Target, an HdeA/HdeB family protein from Roseivivax: MKTIWIATAACLGLAAPALAQSGADECGLQAEIVMRVVEARQDGADAERALTDVVQGLSGEGEKYAETVPLMAEWIYSLDRDVLGPAIGEAWATQCAQM

Starting binder, a nanobody (VHH) numbered sequentially rather than by an antibody scheme: EVQLQASGGGLVQAGGSLRLSCAASGRTSSILAMAWFRQAPGKEREFVTAIMMRISYTSYTDSVKGRFTISRDNAKNTVYLEMNSLKPEDTAVYYCATITGPPGPGLRDIRAYQYWGQGTQVTVSS

The two are predicted to dock like this:
Amino acid sequence: MKTIWIATAACLGLAAPALAQSGADECGLQAEIVMRVVEARQDGADAERALTDVVQGLSGEGEKYAETVPLMAEWIYSLDRDVLGPAIGEAWATQCAQM
Amino acid sequence: EVQLQASGGGLVQAGGSLRLSCAASGRTSSILAMAWFRQAPGKEREFVTAIMMRISYTSYTDSVKGRFTISRDNAKNTVYLEMNSLKPEDTAVYYCATITGPPGPGLRDIRAYQYWGQGTQVTVSS
């Protein structure tokens, strides 16, 4: 009499590998920065305050985008407030990647 | 849908001044920024200066800082370029341009601009 117990927890293969953010890192970083402008507006800042605060918060690789933030602020503050959300950052990244 | 009319170019001696104007018409409420670019003979069109239409922000290429001033009159949908201390190297056709859509590569990148004026010639003699 022999009973072999097989552990049934074969994990299906790993979740899709976490892809390194390679060539999309610049567009992704810019999208993160534009979302800081969105959040500043949602928190009640006017466009010039958002510009100032977001630029002052840039660090590392983000610092090279300091001259892009004014354009982000101009754009974000031209939108209706009810369209503000994560889709804004996605729209930026899509536009960026097409260049 | 946006039309731009540039004017004010001409011939001036080195050290002189000119004032350029760029009037926008059409869907002007969609304009985020207006800029001046210039193209000297045999060279590529290059960024000179830009101004945001709502927030208080301007940008200048290094070679014109302190000599050129961009300003706007939103009631007239017009931007101005005051050019002082002109040098022969400033000789070029000056084009105004606008950003109207979601911005892409940035304020100084020519690919960000959707609508262009016909240009106005500036000639600076020595």

The site is largely helical. The binder's CDR2 loop lies along target Ala47, Glu48, Pro70, Leu71 and Glu74, while CDR3 meets a hydrophobic surface formed by target Leu71, Trp75, Trp92 and Met99. From CDR1, Leu32 rests against target Glu74 and Trp75.

All structures and outcomes here are computed predictions, not assay measurements. Each mutant is made from and compared with the baseline, the best design up to that point.

## Mutant 1: CDR1 and CDR3

Binding under Leu32Gly with Gly104Trp is predicted to be impaired. No reliable bound arrangement emerges. The first change removes the side chain lying against target Glu74 and Trp75; the second puts a bulky ring where glycine only grazes target Gln30, Trp92 and Met99. Either could be responsible.

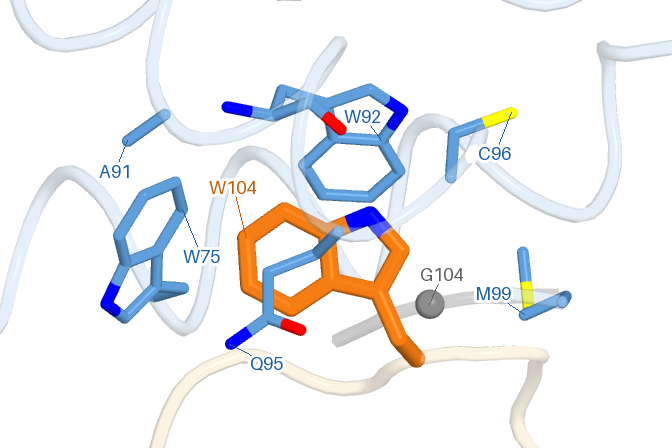
Gly104Trp near target Trp75, Trp92 and Met99, with the old side chain gray, the new one orange and target residues blue. In every panel, a dashed line is a polar contact in that particular model; the text goes by what most predictions agree on, which may be fewer bonds.

## Mutant 2: positions 57 and 99

According to the structural model, Tyr57Ser with Ile99Val leaves binding essentially unaffected. Serine still meets target Pro70, while the shorter valine nearly loses touch with target Leu71. Neither larger side chain seems essential at this stage, but the baseline keeps both.

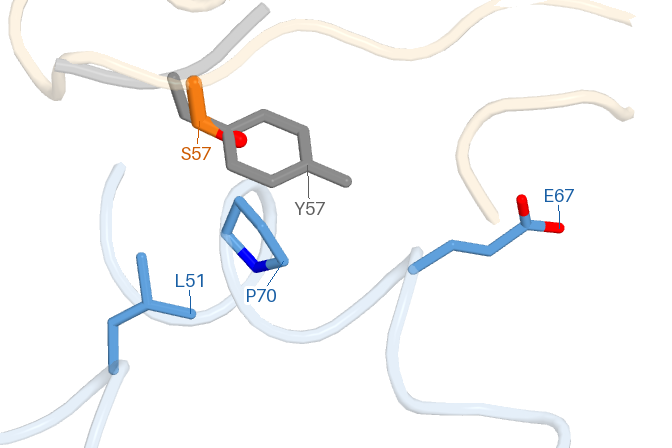
Tyr57Ser beside target Leu51, Glu67 and Pro70.

## Mutant 3: position 53

For Met53Ala, the computed call is better. Both side chains only brush target Glu74. Elsewhere, binder Ser59 gains a hydrogen bond to target Glu67 and binder Arg54 loses its close packing with Glu74. Trimming a little-used side chain may let CDR2 settle differently. This mutant becomes the baseline.

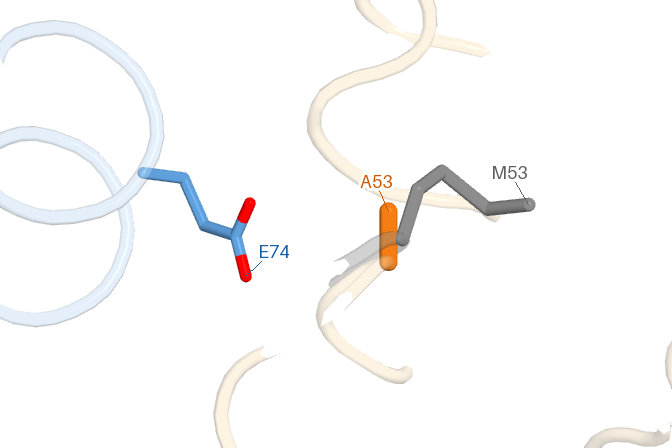
Met53Ala beside target Glu74.

## Mutant 4: position 53 again

The binder bearing Ala53Thr is predicted to underperform the baseline. Contact with target Glu74 stays marginal and does not explain the loss. Since alanine also beats methionine, the loop may prefer a small side chain here.

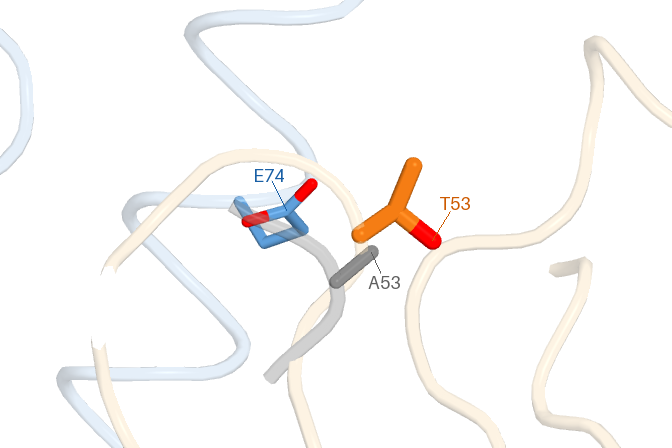
Ala53Thr beside target Glu74.

## Mutant 5: position 107

Predicted binding under Leu107Met is improved. Leucine only skims target Glu67 and Leu71, whereas methionine sits firmly against Leu71, probably because its flexible, unbranched chain reaches the hydrophobic surface more easily. The backbone of binder Ala53 also gains a hydrogen bond to target Glu74. The change is carried forward.

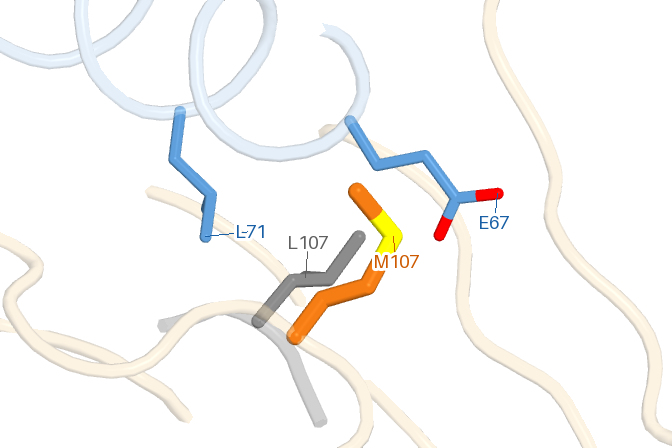
Leu107Met with target Glu67 and Leu71.

## Mutant 6: positions 52, 56 and 103

In the model, Met52Thr, Ser56Arg and Pro103Leu together increase binding. Thr52 keeps contact with target Glu74 but gives up Pro70 and Leu71. Arg56 hydrogen-bonds to target Glu48 through its backbone, as serine does. Leu103 retains target Trp92 and trades Leu71 and Trp75 for Gln95 and Met99.

Binder Pro102 now reaches target Trp92, and binder Tyr57 gains packing with target Leu51 and a hydrogen bond to Glu67. Broader hydrophobic coverage may explain the gain, though no single change can be credited. All three enter the baseline.

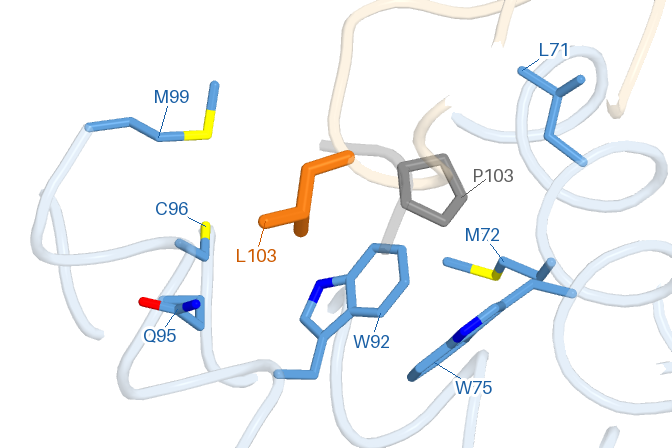
Pro103Leu among target Leu71, Trp75, Trp92, Gln95 and Met99.

## Mutant 7: position 52

Thr52Leu draws a computed call of no real difference. Leucine adds contact with target Pro70 to that with Glu74, but the hydrogen bonds from binder Ala53 to target Glu74 and binder Tyr57 to target Glu67 disappear. Gain and loss may cancel, and threonine stays.

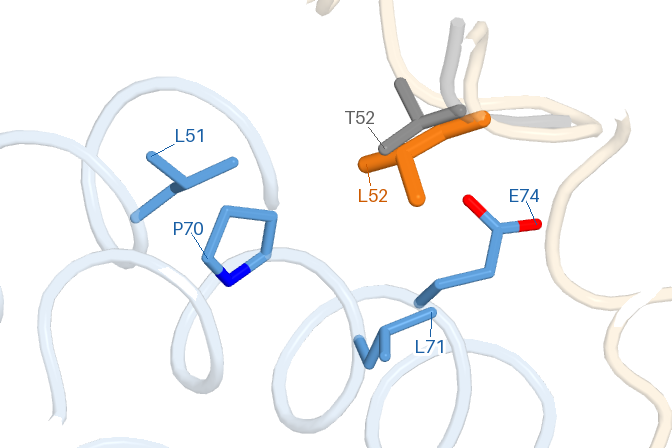
Thr52Leu near target Pro70, Leu71 and Glu74.

## Mutant 8: a charge at position 53

The Ala53Lys mutant is expected to perform below the baseline. The backbone hydrogen bond to target Glu74 survives, but lysine forms no salt bridge with that acid. The contacts show no cause, though the result again fits a preference for a small residue.

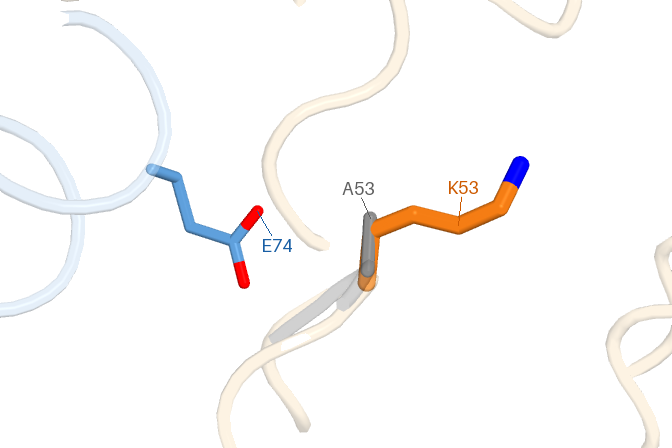
Ala53Lys beside target Glu74.

## Mutant 9: positions 53, 55 and 105

Modelled binding under Ala53Gly, Ile55Lys and Pro105Ser is severely impaired. The complex cannot be placed with confidence. In the baseline, Ile55 nestles among target Ala47, Glu48, Ala73 and Glu74, a niche that may suit a charged chain poorly. Adding glycine and removing a proline that lightly meets target Thr68 could also loosen both loops. These effects cannot be separated.

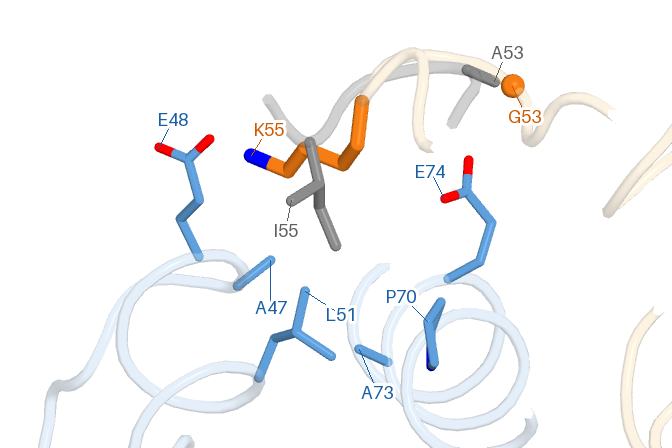
Ile55Lys and Ala53Gly near target Ala47, Glu48, Ala73 and Glu74.

## Mutant 10: positions 57, 59 and 106

According to the model, Tyr57Asn, Ser59Thr and Gly106Leu greatly decrease binding. Asn57 keeps target Pro70 but loses Leu51 and Glu67. Thr59 picks up a hydrogen bond to Glu67, and Leu106 only grazes target Lys64 and Thr68.

New contacts appear, including hydrogen bonds from binder Thr52 to target Glu74 and binder Pro105 to target Thr68. However, binder Ile55 and Arg56 release target Glu48, and binder Leu103 leaves target Trp92. Because serine is tolerated at position 57 in an earlier background, the missing ring need not be the cause.

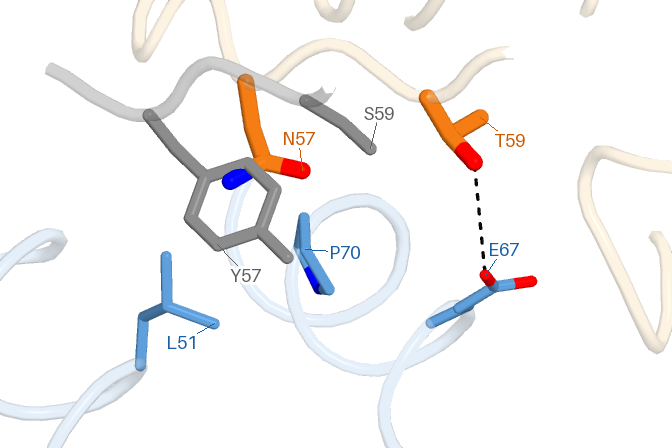
Tyr57Asn and Ser59Thr with target Leu51, Glu67 and Pro70.

## Mutant 11: positions 56, 103 and 108

For Arg56Ile, Leu103Met and Arg108Thr, the predicted verdict is about the same. Ile56 retains the backbone hydrogen bond to target Glu48. Met103 adds target Cys96 to Trp92, Gln95 and Met99. Thr108 still touches target Glu67 but cannot make arginine's salt bridge, a loss that is either minor or offset. The baseline stands.

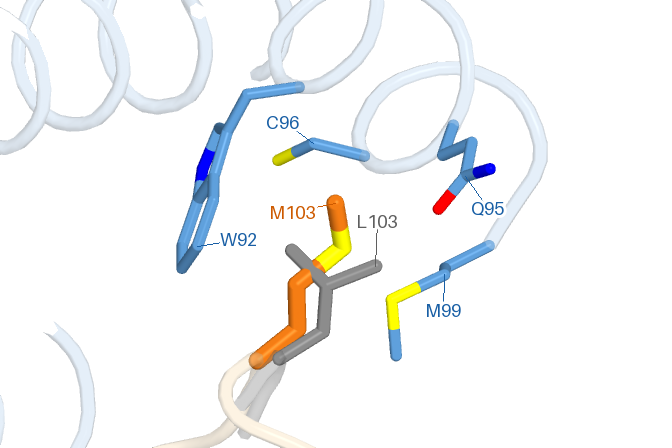
Leu103Met against target Trp92, Gln95, Cys96 and Met99.

## Mutant 12: positions 101 and 109

The binder bearing Gly101Asn and Asp109Gly is predicted to outperform the baseline. Neither position touches the target consistently, before or after, but binder Pro102 gains contact with target Leu71. The effect is presumably indirect, through the shape of CDR3 or the removal of negative charge near an acidic site. Both changes are kept.

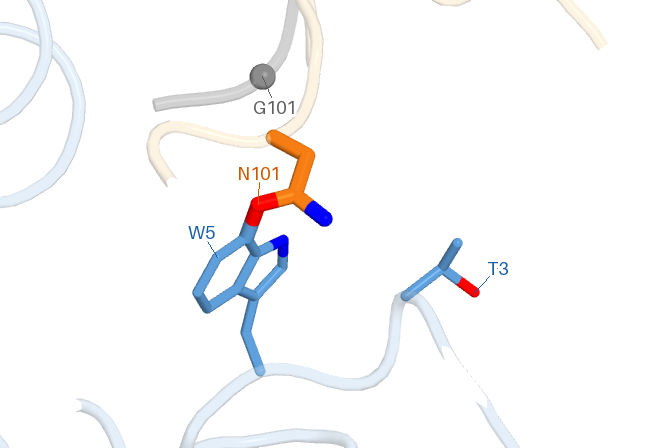
Gly101Asn with target Thr3 and Trp5.

## Mutant 13: position 55

Under Ile55Arg, predicted binding is greatly impaired. Arginine retains only target Ala47, losing Glu48, Ala73 and Glu74, including the backbone hydrogen bond to Glu74. Binder Arg54 moves against Glu74, but binder Ala53 and Arg56 lose their backbone bonds to the target. Despite the nearby acids, this position seems to need a compact hydrophobic shape that seats the whole loop.

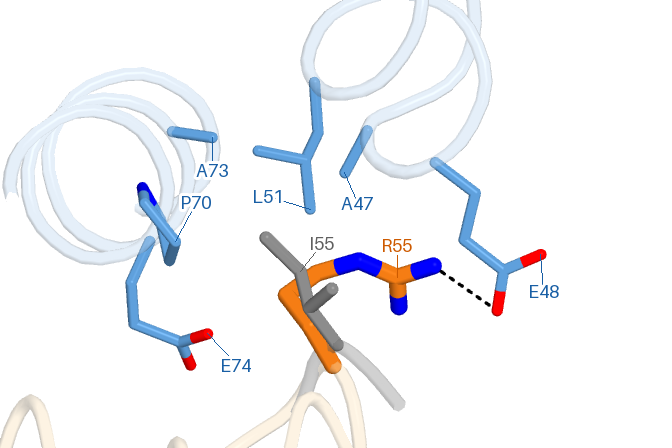
Ile55Arg among target Ala47, Glu48, Ala73 and Glu74.

## Mutant 14: positions 32 and 55

The model has Leu32Tyr with Ile55Leu decreasing binding sharply. Tyr32 keeps target Glu74 and Trp75. Leu55 holds target Ala47 and Glu74 but loses Glu48 and Ala73. Binder Thr52 gains a hydrogen bond to Glu74, while the backbone bonds of binder Ala53 and Arg56 fail again. The resemblance to Ile55Arg suggests that isoleucine's branching matters, although tyrosine may contribute.

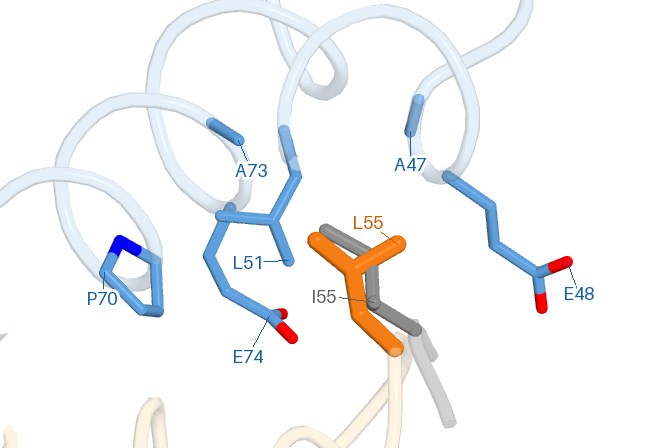
Ile55Leu among target Ala47, Glu48, Ala73 and Glu74.

## Mutant 15: positions 104 and 108

Gly104Ala with Arg108Pro receives a computed call of far worse. The binder shifts on the target. Ala104 loses glycine's light contact with target Thr68 and Met99, and Pro108 exchanges the salt bridge to target Glu67 for a glancing touch on Ala9. Binder Pro102 leaves target Trp92, and binder Leu103 leaves Cys96. Since Thr108 is tolerated in mutant 11, a distorted backbone seems likelier than lost charge as the cause.

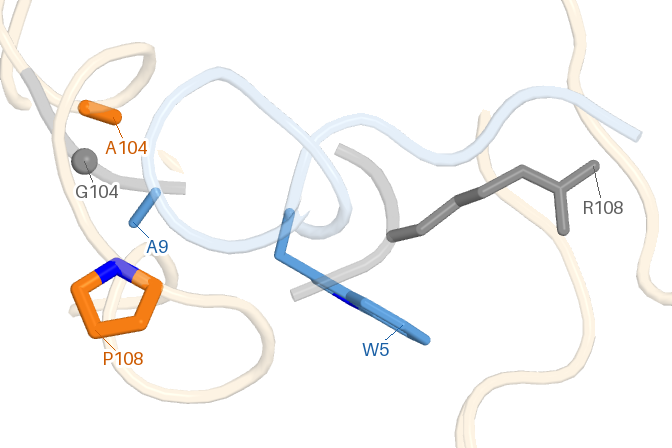
Arg108Pro and Gly104Ala near target Trp5 and Ala9, with the old binder laid onto the new pose.

## Mutant 16: position 104

The Gly104Asp mutant is expected to fall far below the baseline. Aspartate reaches target Gln30 and binder Ser59 bonds to target Glu67, but binder Pro102 loses target Leu71 and binder Leu103 loses Cys96. A side chain here may crowd the turn or deny it a conformation open to glycine.

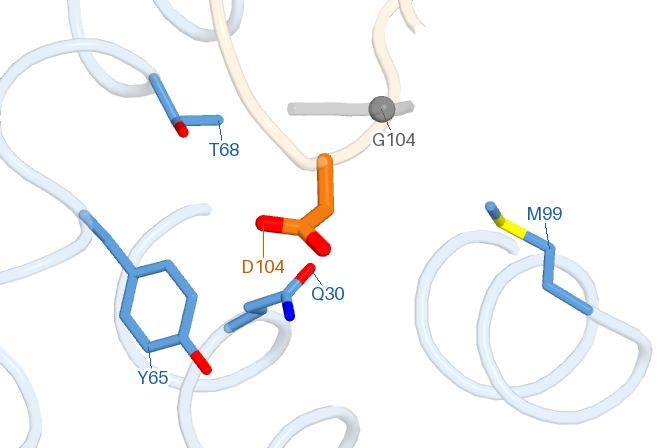
Gly104Asp with target Gln30, Tyr65, Thr68 and Met99.

## Mutant 17: positions 102 and 106

Binding under Pro102Asn with Gly106Asn is predicted to be heavily impaired. Proline spans target Leu71, Trp75 and Trp92, whereas asparagine keeps only Trp75. Asn106 merely brushes target Glu67. Binder Leu103 also loses target Trp92 and Cys96, though binder Arg54 gains packing with target Glu74. A polar amide probably suits this hydrophobic surface poorly, but losing Gly106 may matter too.

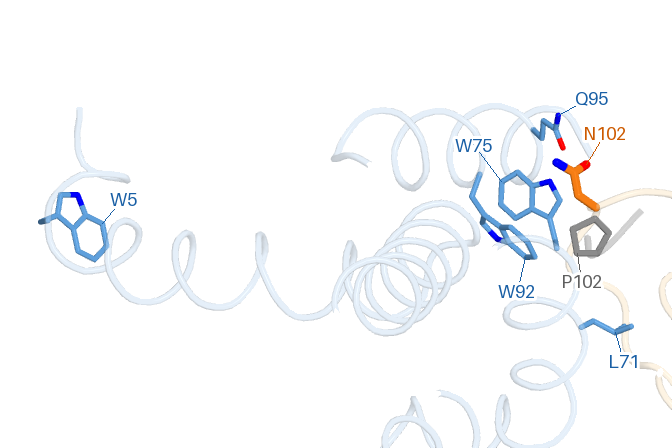
Pro102Asn with target Leu71, Trp75 and Trp92.

## Mutant 18: positions 32 and 104

According to the model, Leu32Ala with Gly104Ile strongly decreases binding. Ala32 loses target Trp75 and hardly reaches Glu74. Ile104 settles against target Met99, while binder Leu103 trades Met99 and Cys96 for Trp75, and binder Pro102 leaves target Trp92. New hydrogen bonds to target Glu67 and Thr68 do not compensate. The CDR3 tip again appears displaced, though either change could drive the loss.

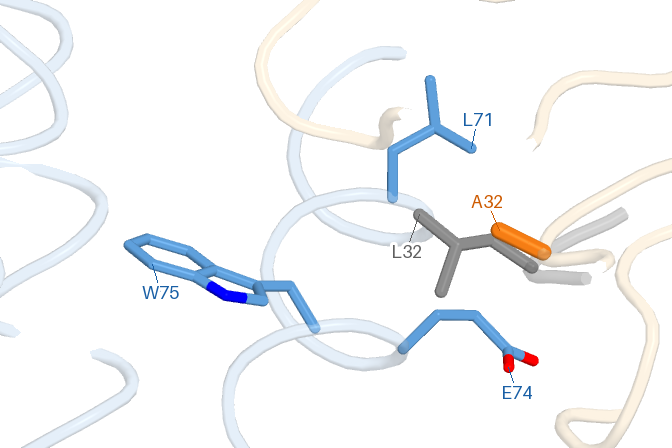
Leu32Ala beside target Leu71, Glu74 and Trp75.

## What the predictions favor

The best design overall is mutant 12, carrying Met52Thr, Met53Ala, Ser56Arg, Gly101Asn, Pro103Leu, Leu107Met and Asp109Gly. It is predicted to bind far better than the starting nanobody, with a confidently modelled interface.

Final binder: EVQLQASGGGLVQAGGSLRLSCAASGRTSSILAMAWFRQAPGKEREFVTAITARIRYTSYTDSVKGRFTISRDNAKNTVYLEMNSLKPEDTAVYYCATITNPLGPGMRGIRAYQYWGQGTQVTVSS

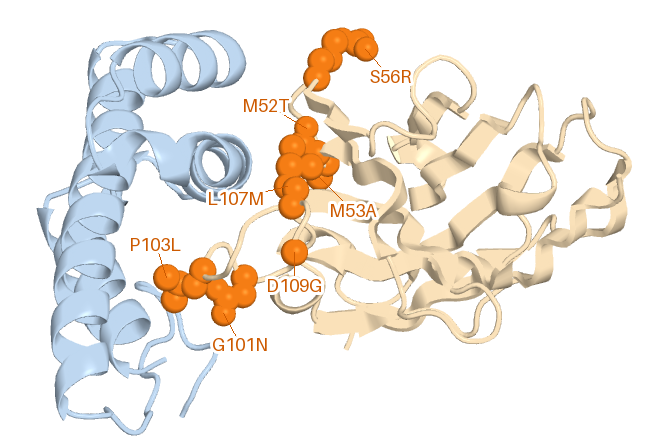
The final complex, with the target pale blue, the binder pale orange and side chains that differ from the start as orange spheres.

In CDR2, the predictions favor a backbone presented to the target's acids: binder residues 53 to 55 hydrogen-bond to Glu74 and residue 56 to Glu48, while Arg54 adds a salt bridge to Glu74. This arrangement does best with alanine at 53 and isoleucine at 55. Positions 52 and 56 are more permissive.

In CDR3, they favor hydrophobic side chains: proline at 102 across target Leu71, Trp75 and Trp92, leucine or methionine at 103 against target Trp92, Gln95, Cys96 and Met99, and methionine at 107 against target Pro70 and Leu71. Binder Leu32, Tyr57, Ile99 and Arg108 complete the interface, although their individual worth is untested.

The predictions discourage larger residues at 53, long basic chains at 55 and any replacement tried for Gly104. Replacing Leu32, Pro102 or Gly106 also looks risky, on evidence from combined changes only. An added contact counts for little in these models if it unseats CDR2 from the glutamates or CDR3 from the hydrophobic surface around target Trp92.